The target was a PIN domain nuclease, a component of a toxin-antitoxin system.

Target sequence: MPFLLDTHTFIWFINGDPNLPKGVIKEIQSLKNQCFISIASIWEIAIKSKLGKLSFSGGFDKLEEFLTENQIEILPITFNHIQTLNELDFQHRDPFDRILIAQGISEKITILTMDQNFKLYNVTVLW

Starting nanobody sequence, numbered sequentially along the chain: EVQLLESGGGLVQPGGSLRLSCAASGRSISDFSVGWFRQAPGKGREFVATITWFIDKTYYGDSVKGRFTISRDNSKNTAYLQMNSLRAEDTAVYYCAAQKNYGGNVRDPDDYDYWGQGTQVTVSS

The predicted pose of the binder on its target:
């Protein structure tokens, strides 16, 4: 089953954060599932690092190795995703959340997120 | 492969302080979430503290919050556990451990891949 991790879920997973539910960890690690991280989430992380809102010990350059080792694929943004985004109601305003929602709708991918705002849209979420 | 060597343990009176060190060799400590666990005689390993690898974040066991501080110095390839306001119940062998950068739980000792030999901390009056 394909899953799209939201940015917060991804950060919790990569850090081994105890707040990430064991059930979500099992879904991400299952060989039956294909996990994706949006290029938009990578962009959001880079912005927060530059603004000093995230502090890195291992550095950004180790991210690609982590993705490979955990079989997490980067989901690029396509024009079709932007078309879907352009049709979304403004139920909330976070641009990174909105592109993830658009990708989830367009690709018919379940989003792994705790964020209740995602439920306002026609996208499947799991937590 | 990384090797971990704890130091700084010893005998201390209640209310005292110790600083434990965990020196890494073979690989950079920045590649890992680094945790401290402790084991008293006849008990299992108890989570003490962790500092995560990707985004520096610290977690503490409930019994040590506010008294212990974990840190890391990547230039010295060493993690530290500053233990203040020590109590008799802190008496244990303290182990340093390293978790690879793939999704485990930093509080769960079963999710740590590399372990040091341990250093004894004894708190007695």
């Amino acid at each position: 089953m394909p899953f799209l991790l939201d940015t917060h879920t991804f950060i919790w997973f990569i850090n081994g954060d105890p707040n990430l539910p064991k059930g979500v960890i099992k879904e991400i690690q299952s060989l039956k599932n294909q996990c994706f991280i949006s290029i938009a989430s990578i962009w959001e992380i880079a912005i927060k690092s530059k603004l000093g809102k995230l502090s890195f010990s291992g550095g950004f350059d180790k991210l690609e190795e982590f993705l490979t080792e955990n079989q997490i694929e980067i989901l690029p943004i396509t024009f079709n995703h932007i078309q879907t985004l352009n049709e979304l109601d403004f139920q909330h305003r976070d641009p990174f959340d909105r592109i993830l929602i658009a990708q989830g709708i367009s690709e018919k991918i379940t989003i792994l997120t705790m964020d209740q705002n995602f439920k306002l849209y026609n996208v499947t979420v799991l937590w | 492969e990384v090797q971990l060597l704890e130091s700084g343990g010893g005998l201390v009176q209640p209310g005292g302080s110790l600083r434990l060190s965990c020196a890494a060799s073979g690989r950079s400590i920045s590649d890992f979430s680094v945790g401290w666990f402790r084991q008293a005689p006849g008990k299992g390993r108890e989570f003490v503290a962790t500092i995560t690898w990707f985004i520096d974040k610290t977690y503490y066991g409930d019994s040590v919050k506010g008294r212990f501080t974990i840190s890391r110095d990547n230039s010295k390839n060493t993690a530290y556990l500053q233990m203040n306001s020590l109590r008799a119940e802190d008496t244990a062998v303290y182990y340093c451990a390293a978790q690879k950068n793939y999704g485990g739980n930093v509080r769960d000792p079963d999710d740590y891949d590399y372990w040091g030999q341990g250093t004894q901390v004894t708190v007695s009056s």

All structures and outcomes reported here were predicted by a structural model and, though plausible, have not been verified by measurement.

## Design 1: positions 56 and 102

Changing binder aspartate 56 to asparagine and tyrosine 102 to asparagine was predicted to be harmless, and the starting nanobody remained the reference, the best design so far. In CDR2, Asn56 kept a hydrogen bond to target Ser57 but lost the backbone bond with target Ser55. In CDR3, position 102 traded packing against target Asn70 for a backbone hydrogen bond to target Gln29, which may have compensated.

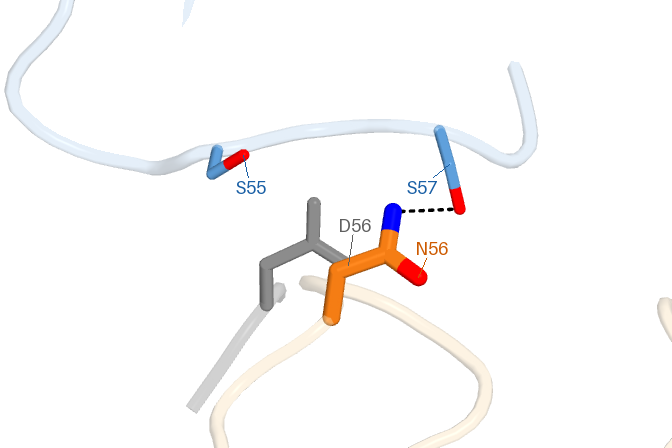
Binder aspartate 56 (gray) to asparagine (orange), with target Ser55 and Ser57 in blue. The close-ups each come from a single predicted structure, whose polar contacts are dashed; the text follows the consensus of the predictions, so the two can differ.

## Design 2: positions 103 and 105

With glycine 103 changed to alanine and asparagine 105 to serine, the binder came out behind in the prediction. In the reference CDR3, the Gly103 backbone hydrogen-bonded to target Gln29, and Asn105 rested against target Pro18. The variant could not be placed reliably on the target. Glycine permits backbone angles that alanine disfavors, so the loop may have been strained.

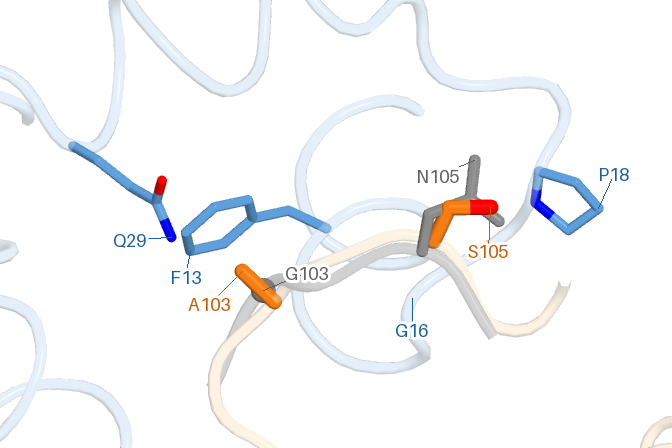
Binder glycine 103 to alanine and asparagine 105 to serine, with target Phe13, Gly16, Pro18 and Gln29.

## Design 3: positions 55 and 101

Changing binder isoleucine 55 to glycine and asparagine 101 to alanine left predicted affinity about the same. Ile55 had packed against target Ile11, Leu54 and Phe56, whereas Gly55 made a backbone hydrogen bond with target Ser55. Position 101 lost its contact with target Phe66. Among other shifts, binder Phe54 reached target Leu54, perhaps replacing some of the missing hydrophobic contact. Neither change was kept.

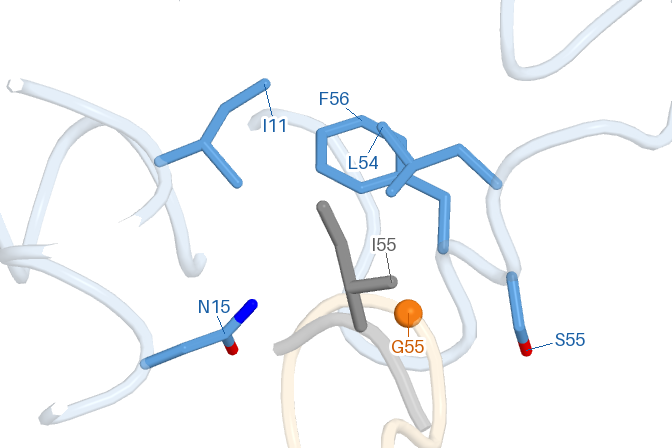
Binder isoleucine 55 to glycine, with target Ile11, Asn15, Leu54, Ser55 and Phe56.

## Design 4: positions 31 and 107

A binder with aspartate 31 changed to methionine and arginine 107 to phenylalanine underperformed in silico. Asp31 in CDR1 had formed a salt bridge with target Lys62, and Arg107 in CDR3 had lain against target Pro18. Neutral methionine cannot supply that charge pairing, a possible cause, although the modelled complex was too uncertain to show new contacts.

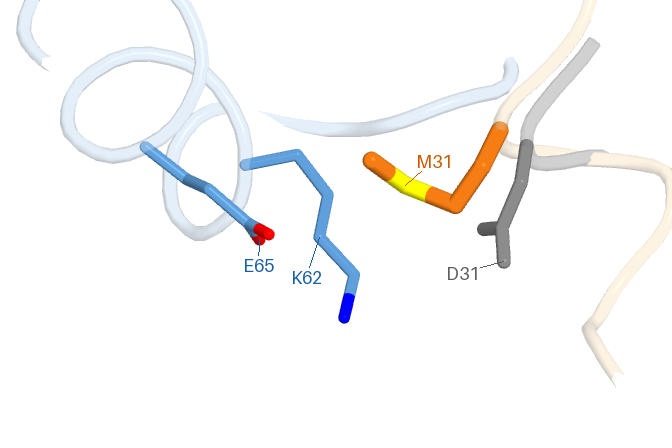
Binder aspartate 31 to methionine, with target Lys62 and Glu65.

## Design 5: positions 59 and 101

Predicted affinity was lower after binder tyrosine 59 was changed to histidine and asparagine 101 to tryptophan. Tyr59 in CDR2 had hydrogen-bonded to target Asp17 and packed against both it and target Pro18, while Asn101 had touched target Phe66. No dependable binding geometry emerged. Histidine may have been too short to replace tyrosine, or tryptophan too bulky for its site.

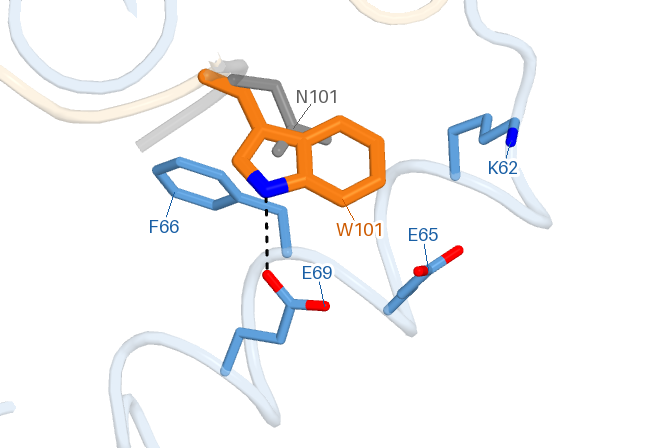
Binder asparagine 101 to tryptophan, with target Lys62, Glu65, Phe66 and Glu69.

## Design 6: positions 59 and 102

Changing binder tyrosine 59 to glutamine and tyrosine 102 to tryptophan produced a large predicted loss. Glutamine removed the ring and hydroxyl that had met target Asp17 and Pro18, and tryptophan enlarged the residue beside target Asn70. The binder's placement was again unresolved. A second loss involving Tyr59 suggested that it mattered, though neither design changed it alone.

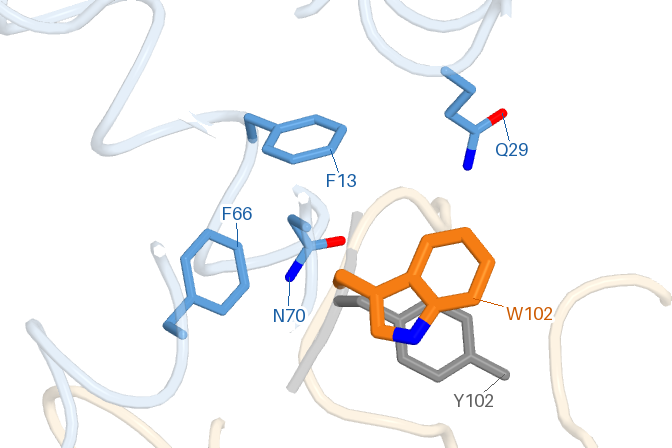
Binder tyrosine 102 to tryptophan, with target Phe13, Gln29, Phe66 and Asn70.

## Design 7: positions 103 and 105

The binder changes glycine 103 to tyrosine and asparagine 105 to aspartate were predicted to be very harmful. They put a large ring where the backbone had approached target Gln29, and a negative charge where Asn105 had met target Pro18. Crowding or the cost of burying a charge could have been responsible, but there was no trustworthy complex to inspect.

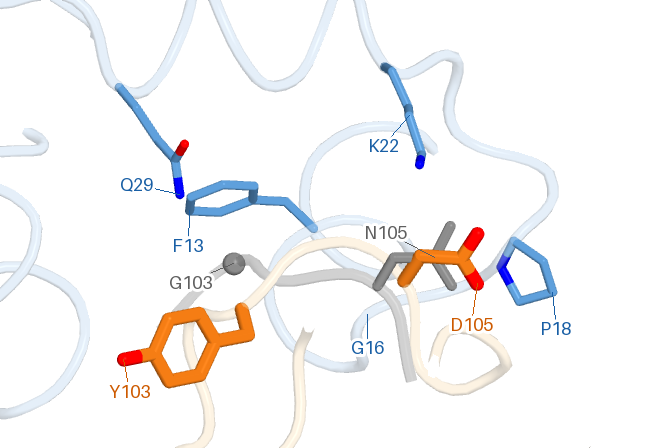
Binder glycine 103 to tyrosine and asparagine 105 to aspartate, with target Phe13, Pro18, Lys22 and Gln29.

## Design 8: positions 33 and 55

With serine 33 changed to asparagine and isoleucine 55 to leucine, the binder came out ahead in the prediction and became the reference. Position 33 in CDR1 only grazed target Asn15 before and after. Leu55 retained hydrophobic packing against target Leu54 and Phe56, but lost target Ile11 and a backbone hydrogen bond to target Asn15. Nearby, binder Asp56 bonded differently to target Ser55, and binder Trp53 and Phe54 each lost a hydrogen bond. These contacts did not readily explain the gain.

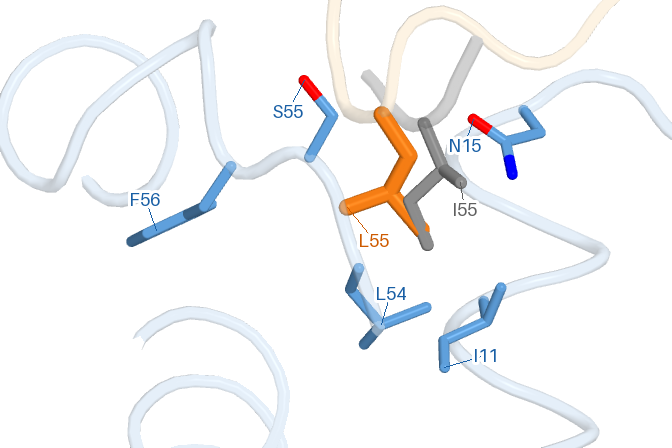
Binder isoleucine 55 to leucine, with target Ile11, Asn15, Leu54, Ser55 and Phe56.

## Design 9: positions 53 and 56

Changing binder tryptophan 53 to aspartate and aspartate 56 to leucine gave much lower predicted affinity. Trp53 in CDR2 had packed against target Ile14, Gly58, Lys62 and Phe66, whereas Asp53 kept only the backbone hydrogen bond to target Ser57. Leu56 touched that serine but lost the hydrogen bonds to it and to target Ser55. The salt bridge from binder Asp31 to target Lys62 also disappeared. The pair probably mismatched both sites, placing charge on a largely hydrophobic patch and hydrocarbon beside polar serines.

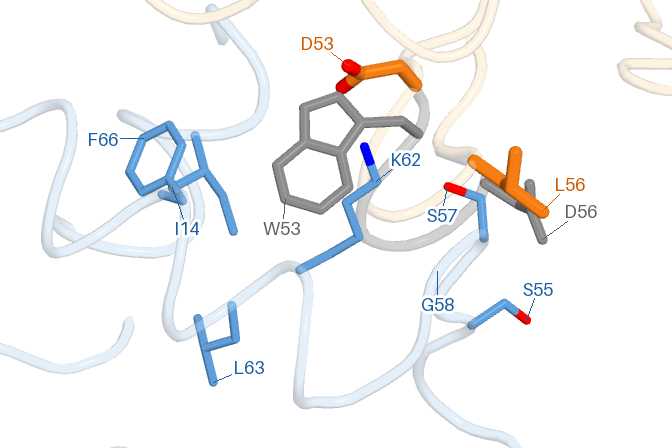
Binder tryptophan 53 to aspartate and aspartate 56 to leucine, with target Ile14, Ser55, Ser57, Lys62 and Phe66.

## Design 10: positions 57 and 101

A predicted loss followed the change of binder lysine 57 to leucine and asparagine 101 to glycine. Lys57 in CDR2 had only brushed target Asn15 and Asp17, while Leu57 packed against that asparagine. Position 101 made little contact in either form, and binder Phe54 lost its packing with target Ile45. The contacts offered no clear cause, although glycine may have loosened CDR3.

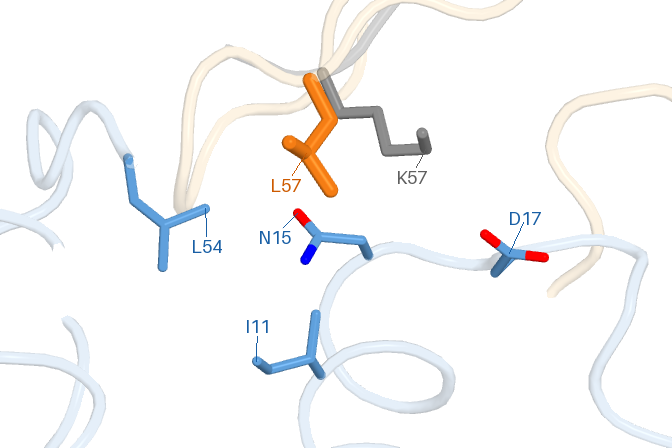
Binder lysine 57 to leucine, with target Ile11, Asn15, Asp17 and Leu54.

## Design 11: positions 31 and 103

The binder with aspartate 31 changed to glutamine and glycine 103 to threonine strongly underperformed in silico. Glutamine removed the charge that had paired with target Lys62, and threonine added a branched side chain where Gly103 had skirted target Ile25 and Gln29. The model settled on no reliable arrangement. Both positions had featured in earlier losses, so either could have contributed.

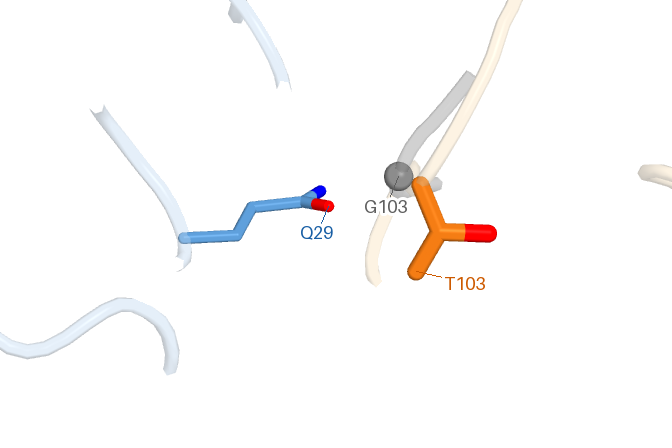
Binder glycine 103 to threonine, with target Gln29.

## Design 12: positions 57 and 105

Changing binder lysine 57 to serine and asparagine 105 to serine was predicted to be helpful, and both changes entered the reference. Binder Ser57 hydrogen-bonded to target Asn15, which lysine had scarcely touched, and binder Phe54 and Leu55 also gained contacts with that residue. Ser105 made only light contact with target Pro18, where asparagine had packed, and binder Trp53 and Phe54 lost some packing. Since Ser105 had also appeared in a losing design, the short polar side chain at 57 seemed the likelier contributor, though it was not tested alone.

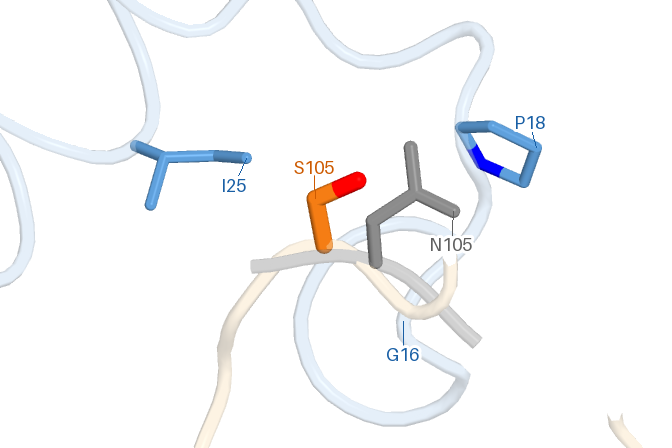
Binder asparagine 105 to serine, with target Gly16, Pro18 and Ile25.

## Design 13: positions 33 and 105

With asparagine 33 changed to leucine and serine 105 to lysine, the binder came out far behind in the prediction. Asn33 had lightly touched target Asn15, as Ser105 had target Gly16, Pro18 and Ile25. Such slight contacts did not account for the loss, and the new ones could not be determined. Space may have been limited at 105, or a nonpolar residue unsuitable at 33.

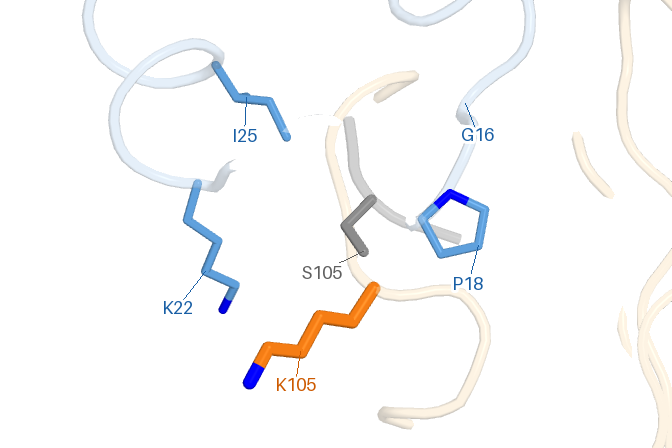
Binder serine 105 to lysine, with target Gly16, Pro18, Lys22 and Ile25.

## Design 14: positions 57 and 105

Predicted affinity was far lower when binder serine 57 was changed to proline and serine 105 to phenylalanine. Proline lacked the hydroxyl available for bonding to target Asn15 and may have distorted CDR2. Phenylalanine may have crowded target Gly16, Pro18 and Ile25, which serine had only skimmed. Both explanations remained tentative because the binder's position was uncertain.

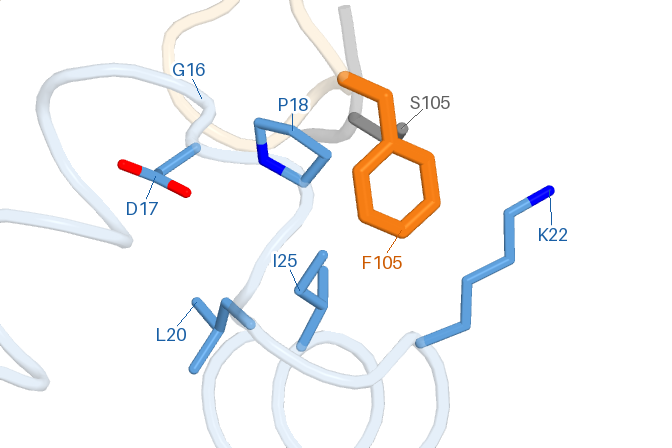
Binder serine 105 to phenylalanine, with target Gly16, Pro18, Leu20 and Ile25.

## Design 15: positions 28 and 102

A binder with serine 28 changed to threonine and tyrosine 102 to lysine outperformed the reference in silico and replaced it. Position 28 in CDR1 had no lasting target contact in either form, and Lys102, like the tyrosine, only grazed target Gln29 and Phe66. Elsewhere, binder Asn101 gained a hydrogen bond and packing with target Glu69, and binder Gly104 a backbone bond with target Phe13. Binder Val106 and Arg107 lost contacts around target Gly16 and Pro18. The benefit may therefore have come indirectly, through a shift of CDR3.

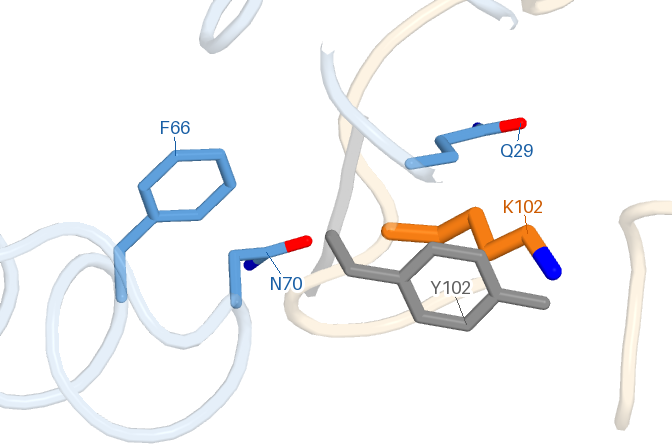
Binder tyrosine 102 to lysine, with target Gln29, Phe66 and Asn70.

## Design 16: positions 56 and 104

Changing binder aspartate 56 to glutamate and glycine 104 to asparagine was predicted to be harmful. Position 56 stayed at the margin of contact, while position 104 exchanged its backbone bond with target Phe13 for a hydrogen bond to target Gln29. Binder Asn101 lost target Glu69, and binder Tyr59 lost its bond to target Asn15. Binder Val106 and Arg107 returned to target Pro18, suggesting that the preceding CDR3 shift was partly undone.

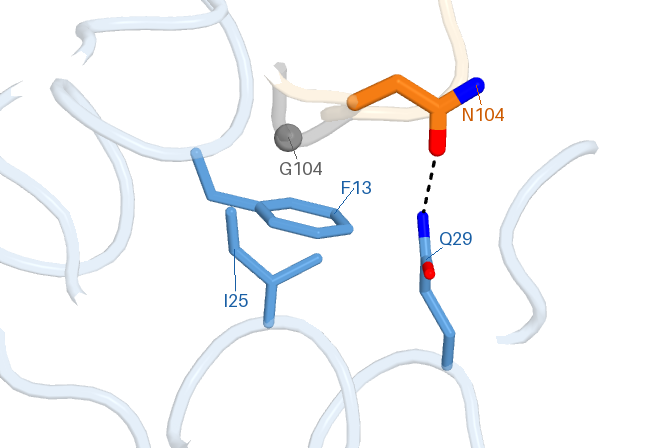
Binder glycine 104 to asparagine, with target Phe13, Ile25 and Gln29.

## What the predictions favored

Design 15 was the best overall and came out far ahead of the starting nanobody in the prediction. It carried serine 28 to threonine, serine 33 to asparagine, isoleucine 55 to leucine, lysine 57 to serine, tyrosine 102 to lysine and asparagine 105 to serine.

Final sequence: EVQLLESGGGLVQPGGSLRLSCAASGRTISDFNVGWFRQAPGKGREFVATITWFLDSTYYGDSVKGRFTISRDNSKNTAYLQMNSLRAEDTAVYYCAAQKNKGGSVRDPDDYDYWGQGTQVTVSS

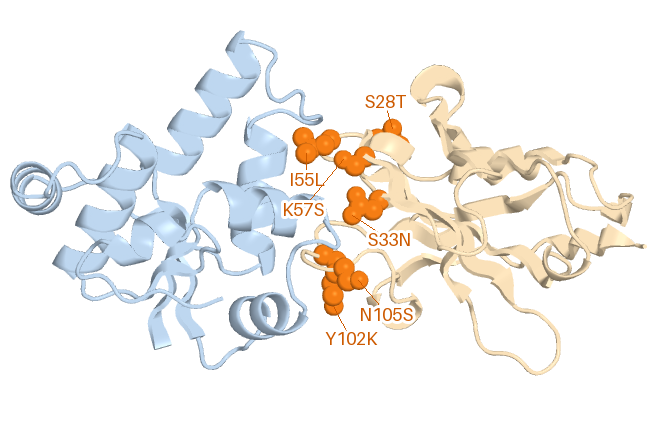
The final complex, with the target in pale blue, the binder in pale orange and side chains that differ from the start as orange spheres.

Because changes came in pairs, preferences at single positions were inferred. The predictions favored a hydrophobic CDR2 center, with binder Trp53, Phe54 and Leu55 covering target Ile14, Leu54 and Phe56, although glycine at 55 was tolerated. Around it, the hydroxyl-bearing binder residues Thr52, Ser57 and Tyr59 hydrogen-bonded to target Asn15, with Tyr59 also meeting target Asp17 and Pro18. Complementary charges paired binder Asp31 with target Lys62 and binder Lys100 with target Glu65.

In CDR3, the predictions favored glycines at 103 and 104, whose backbones bonded to target Gln29 and Phe13, along with Asn101 against target Glu69, lysine at 102 and a small neutral residue at 105. They disfavored binders that removed the charge at 31, replaced Trp53, Tyr59 or either glycine, or put leucine at 33 or 56, leucine or proline at 57, tryptophan at 101 or 102, or a bulky or charged side chain at 105.